Researcher: The target is the bacterial ascorbate-specific phosphotransferase enzyme IIB component.

Target sequence: MKIKAIAACGNGMGSSQMIKMKINKVFKRLGIDAEIGHMSVGEAKGVANNYDMIFVSETFTSQFRTGKDTKVIGLKNLLSEKEIEAKIREALDMPAE

Starting minibinder: SPLDQFGLTKEEEREIKELARMMVYDLKNGIMTEEDLRNFYAQFDPEEGLVRGFKHYFDKYLAEQ

In silico complex, binder last:
């Protein structure tokens, strides 16, 4: 399975790159083939339905209107590998670890 | 090394060094403001290893001529 995802933040490209680094590390550790982009929340809202997953601060999740094939994943701690892994497992209906 | 204190892989270290240099350049050239930098840090837990590692290299590179 190849996952298309984006990491989105409100404060510019540098912070979304940090979030993307953590997300990519977790997908790699899980053995999941994923392509992770990064962009602002404003940009992400315009293209969200082209992706399987949108990773964003939980404070921004309500700004997205997506179809059933796109999961908006709200994070409390944007750089927590444990939280990111739990959310990916939930989104893909994988066993909890 | 400083990154052992932060718990970072070699790949993570390489990537944050690159990001830190880019952001120092942007700050010194007015592409990024001090407010932008404050907002960058405000999004993250300051105790997170990736953040501590980034700050270490950012501060180091900012202090270079």
């Amino acid at each position: 399975m190849k996952i298309k995802a984006i990491a989105a933040c409100g404060n510019g490209m540098g912070s979304s790159q940090m979030i993307k680094m953590k997300i990519n590390k977790v997908f790699k550790r899980l053995g999941i083939d994923a392509e992770i982009g990064h962009m602002s929340v404003g940009e992400a809202k315009g293209v969200a339905n082209n992706y399987d997953m949108i990773f964003v601060s939980e404070t921004f999740t309500s700004q997205f209107r997506t179809g059933k094939d796109t999961k908006v994943i709200g994070l409390k701690n944007l750089l927590s590998e444990k939280e990111i892994e739990a959310k990916i497992r939930e989104a893909l209906d994988m066993p909890a670890e | 090394s400083p990154l052992d204190q932060f718990g970072l892989t070699k790949e993570e270290e390489r990537e944050i060094k690159e990001l830190a240099r880019m952001m120092v350049y942007d700050l010194k050239n007015g592409i990024m403001t001090e407010e932008d930098l404050r907002n960058f840090y405000a999004q993250f837990d300051p105790e997170e290893g990736l953040v501590r590692g980034f700050k270490h290299y950012f501060d180091k590179y900012l202090a270079e001529q």

Modeller: All the structures and binding outcomes here are computed predictions, not measurements.

Researcher: What happens to the starting binder with L19F in helix 1 and F44L in the loop after helix 2?

Modeller: Computed binding drops sharply. Originally, both residues rest against the target's M18, and F44 also covers its S15, L78 and L79. The mutant cannot be placed reliably, and neither mutation can be blamed alone. The starting design remains the template, the best so far, on which each mutant is built.

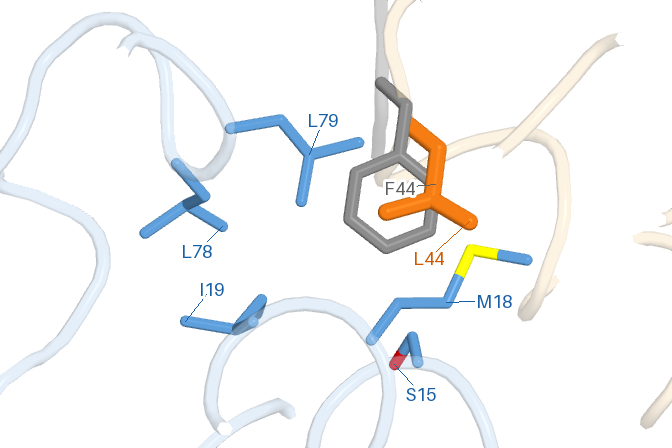
F44L beside target M18, L78 and L79, with the old side chain gray, the new one orange and target residues blue. Dashes in these pictures mark polar contacts in a single prediction; a bond that most other predictions lack is treated as absent in the text.

Researcher: And D4N in the opening loop, with M22R in helix 1?

Modeller: Computed binding goes up, and both mutations enter the template. Binder M22 only grazes target Q17, whereas the longer, polar arginine hydrogen-bonds to it. That may explain the gain, although D4N, with no lasting contact before or after, could contribute. Binder E12 also loses its salt bridge to target K22.

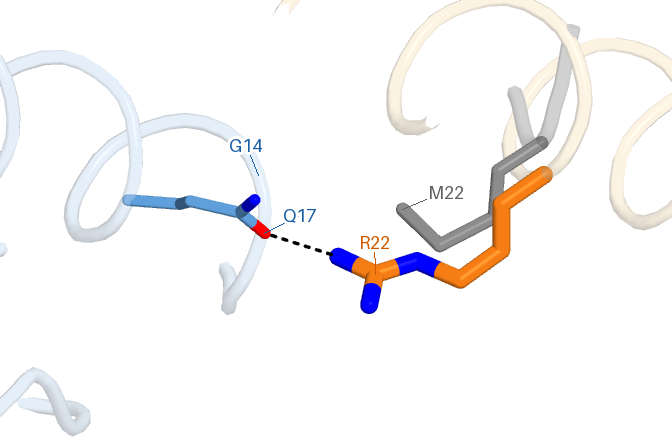
M22R with target G14 and Q17.

Researcher: What about E11K and L19F in helix 1, plus F40M in helix 2?

Modeller: They lower computed binding. Binder E11 forms a salt bridge with target K28, and lysine puts two positive charges together instead. That repulsion may outweigh the added contacts: F19 reaches target G14 and Q17 as well as M18, and binder M23 meets target G14. M40 keeps the partners of F40, target G14, S15 and M18.

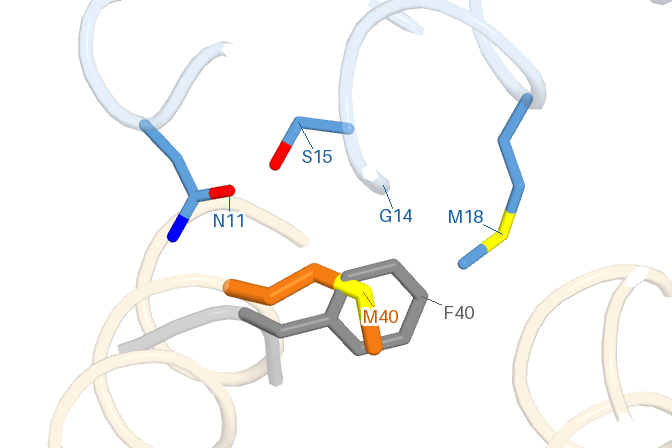
F40M among target N11, G14, S15 and M18.

Researcher: How does a mutant with E15V in helix 1, Q43F in helix 2 and E48L in the following loop fare?

Modeller: Computed binding falls steeply, with no dependable docking. In the template, E15 lies against target M21, Q43 hydrogen-bonds to target S15, and E48 forms a salt bridge with target K22. Hydrophobic side chains cannot make those polar links, which plausibly contributes.

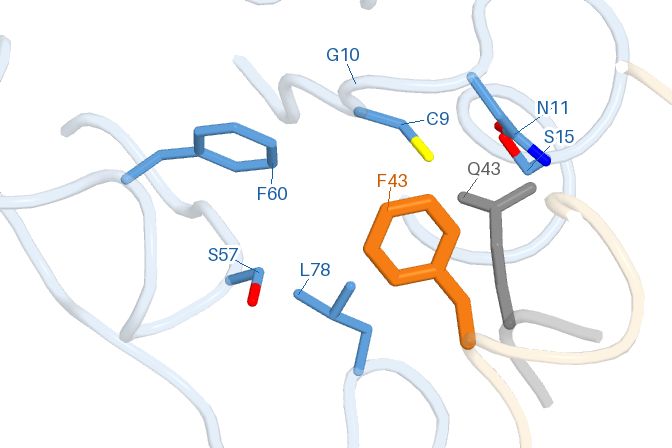
Q43F near target C9, N11, S15 and L78.

Researcher: Suppose the loop takes F44V and E48T, and helix 3 takes L50R?

Modeller: Computed binding goes far down, and the binder's position becomes uncertain. L50 normally nestles against target M18, M21 and K22, so arginine would bring charge to a greasy patch beside a lysine. Losing the F44 ring and the E48 charge could hurt too.

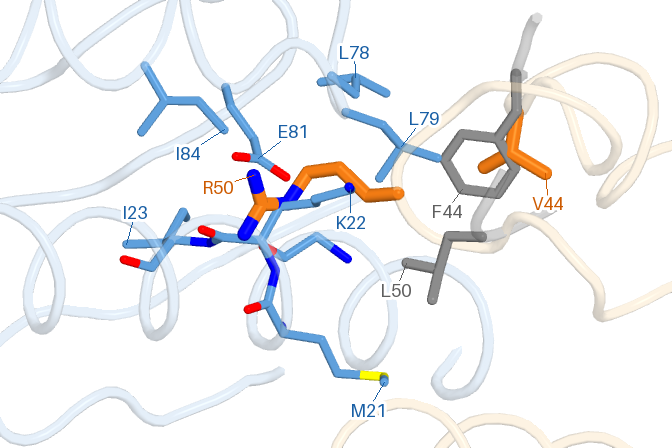
F44V and L50R laid onto the template's pose, near target M21, K22, L78 and L79.

Researcher: What does E12F in helix 1 do alone?

Modeller: It reduces computed binding. The ring still touches target M21 and K25 and removes a like-charge pairing with target E81, but it gives up the salt bridge to K25. That bridge appears to be worth more than the relief.

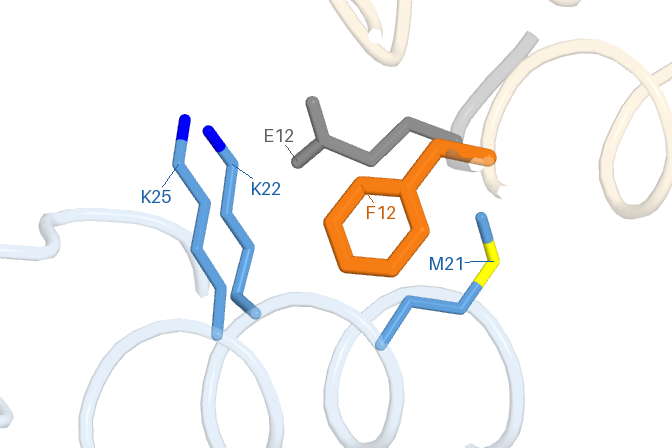
E12F alongside target M21, K22 and K25.

Researcher: And F44Y with L50A and V51A in helix 3?

Modeller: There is a large fall in computed binding, and no trustworthy pose to inspect. Alanine probably leaves a gap where L50 meets the target's methionines, while tyrosine adds a hydroxyl to mostly nonpolar surroundings. Binder V51 only brushes target M18 and L79 to begin with.

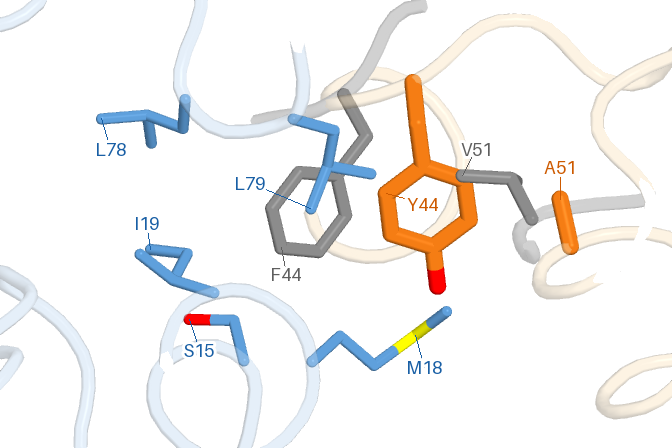
F44Y and V51A with target S15, M18 and L79.

Researcher: What about E48W by itself?

Modeller: Computed binding goes down heavily. The glutamate pairs with target K22 and leans on target L79. Tryptophan lacks the charge and may be too bulky here, though the mutant's placement is too uncertain to tell.

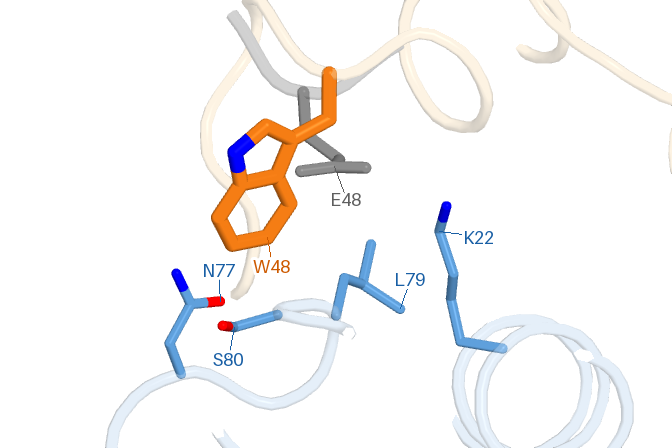
E48W near target K22, N77 and L79.

Researcher: And two loop mutations together, F44T and E48L?

Modeller: Again computed binding plunges, without a settled pose. Small, polar threonine is unlikely to cover target M18, L78 and L79 as phenylalanine does, and leucine cannot form a salt bridge with target K22. Their effects cannot be separated.

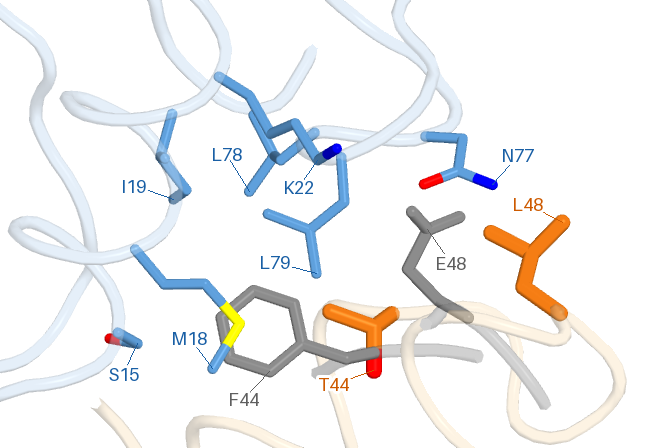
F44T and E48L facing target M18, K22, L78 and L79.

Researcher: How does Q43T in helix 2 turn out?

Modeller: Computed binding rises, so T43 joins the template. Glutamine touches target N11 and hydrogen-bonds to target S15, while threonine hydrogen-bonds to N11 instead. A short polar side chain seems to suit that target loop. Meanwhile, the salt bridge with target K22 passes from binder E48 to E12.

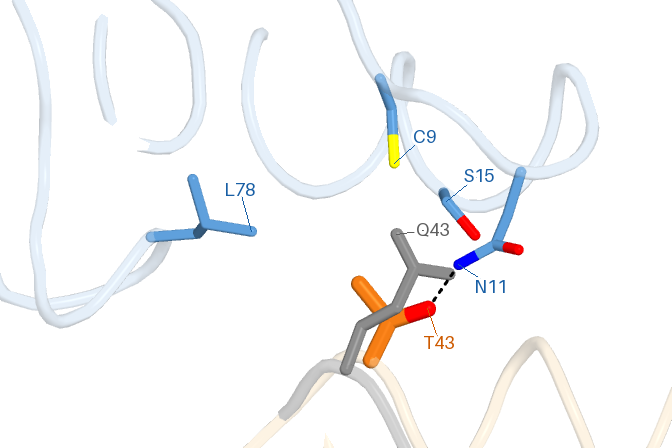
Q43T beside target N11 and S15.

Researcher: What follows from G7R in the opening loop and I16F in helix 1?

Modeller: A steep loss of computed binding, with no clear docking arrangement. G7 skims target K25, where arginine could be repelled. I16 sits against target M21, where a ring might crowd the interface. Either could be responsible.

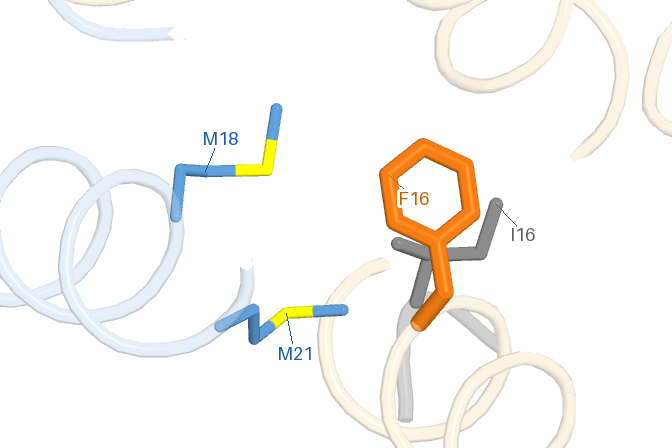
I16F laid onto the template's pose, with target M18 and M21.

Researcher: What if E48K reverses that loop residue's charge?

Modeller: Computed binding goes down a long way. In this template, E48 hydrogen-bonds to target N77 and rests on target L79. Lysine loses both and scarcely reaches target S80. Together with E48W, this suggests that glutamate's fit matters beyond any one salt bridge.

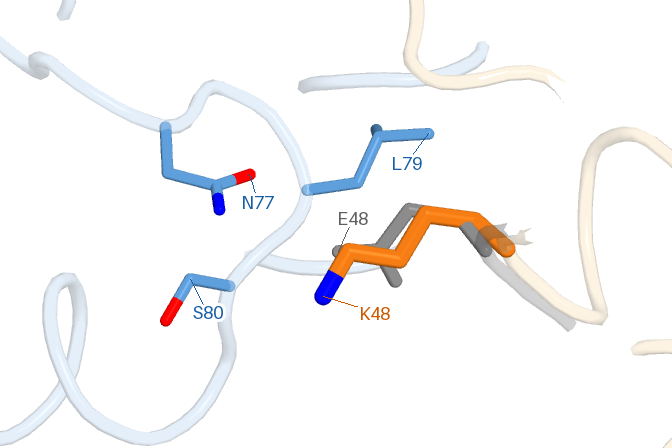
E48K with target N77, L79 and S80.

Researcher: And T43V combined with F44Y?

Modeller: That mutant has much lower computed binding. Valine resembles threonine in shape and still touches target N11, but loses the hydrogen bond. Tyrosine gains one to the backbone of target S15 yet loses contact with target L78, while binder F54 meets target M18. Apparently the new contacts do not repay the losses.

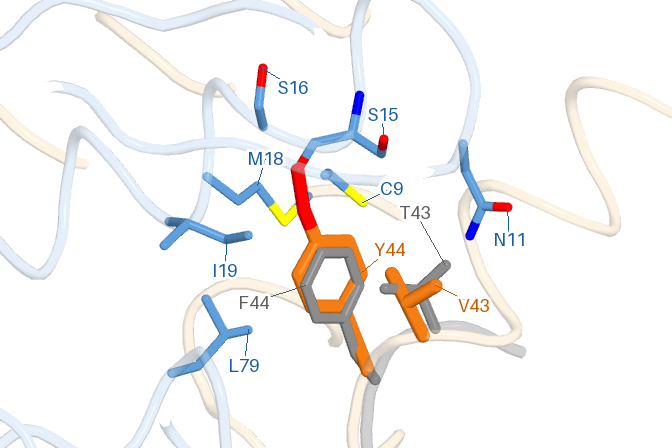
F44Y and T43V near target N11, S15, M18 and L79.

Researcher: What about E15L and L19I in helix 1, with N39E in helix 2?

Modeller: Computed binding sinks markedly. Position 15 stays on target M21, and position 39 still hardly touches target N11. However, position 19 shifts from target M18 to Q17, and binder I16 leaves target M21. Poorer helix 1 packing is a possible cause, even though binder F54 gains contact with target M18.

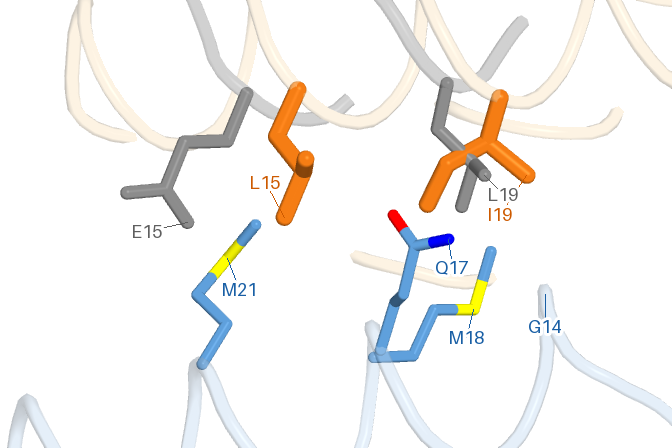
L19I and E15L beside target Q17, M18 and M21.

Researcher: How about Q5E in the opening loop, with L50F and G53S in helix 3?

Modeller: Computed binding goes up, making this the template. F50 meets the same target M18, M21 and K22 as leucine, perhaps filling the space more fully. Binder F54 gains contact with target M18 as binder L19 loses it. E48 takes over from E12 both the salt bridge to target K22 and the proximity to target E81. Positions 5 and 53 make no persistent contact before or after, but no mutant isolates L50F.

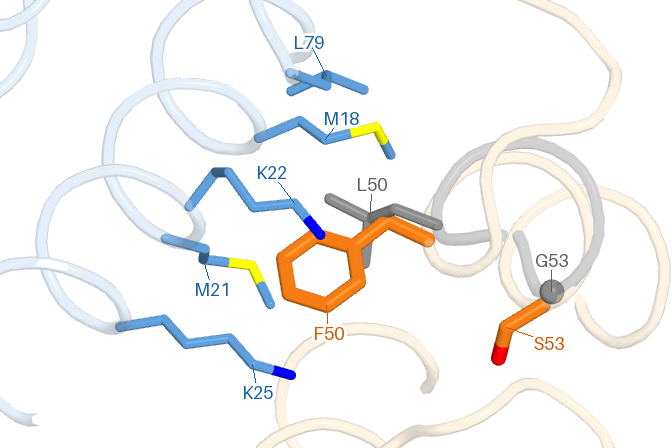
L50F and G53S with target M18, M21 and K22.

Researcher: What does F50Y do?

Modeller: Computed binding holds about level, so the template keeps F50. Tyrosine retains the ring's contacts and adds target L79. Binder E48 loses both its bridge to target K22 and its unfavorable closeness to target E81, so the changes may cancel.

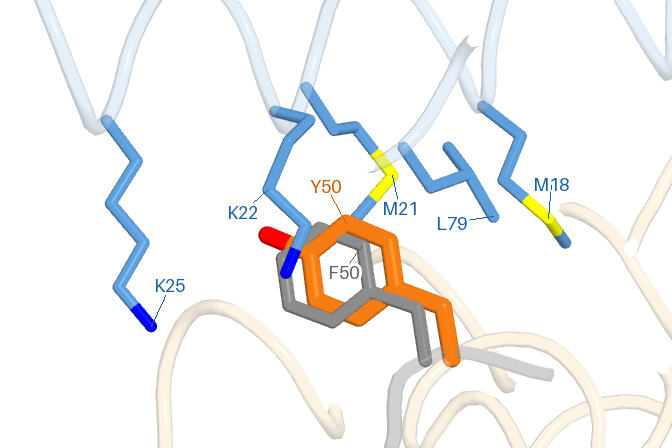
F50Y among target M18, M21, K22 and L79.

Researcher: Which design comes out best overall?

Modeller: The one carrying D4N, Q5E, M22R, Q43T, L50F and G53S. Its computed binding is far above that of the start, and its interface is confidently predicted.

Its sequence is: SPLNEFGLTKEEEREIKELARRMVYDLKNGIMTEEDLRNFYATFDPEEGFVRSFKHYFDKYLAEQ

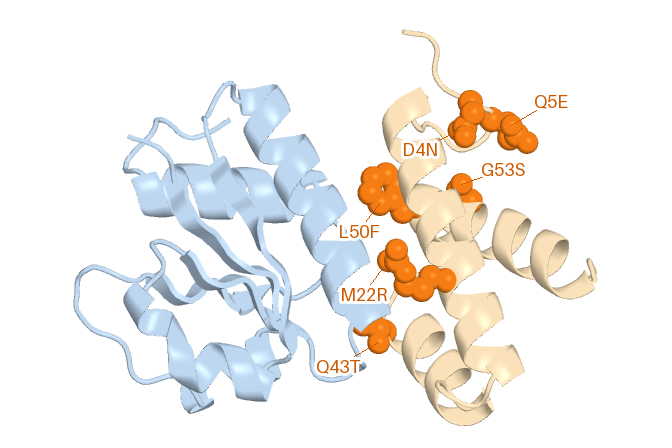
The whole final complex, with the target pale blue, the binder pale orange and side chains that differ from the start as orange spheres.

Researcher: So what does this target want from a binder?

Modeller: The predictions favor a hydrophobic cover over target M18 and M21, supplied by binder I16, F40, F44, F50 and F54, with F44 extending to target L78 and L79. Position 50 accepts phenylalanine or tyrosine, whereas mutants containing alanine or arginine there fare badly. Every mutant replacing F44 loses much computed binding, although each carries other mutations too.

Around that core, they favor polar partners: threonine at 43 for target N11, glutamate at 12 for target K25, and glutamate at 48 beside target K22 and L79. Binder R22 is carried forward, but its bond to target Q17 is not among the final contacts, so its role is less certain.

They argue against a ring at 12 and against tryptophan or lysine at 48. More tentatively, they disfavor positive charges facing the target's lysines and nonpolar side chains at 43.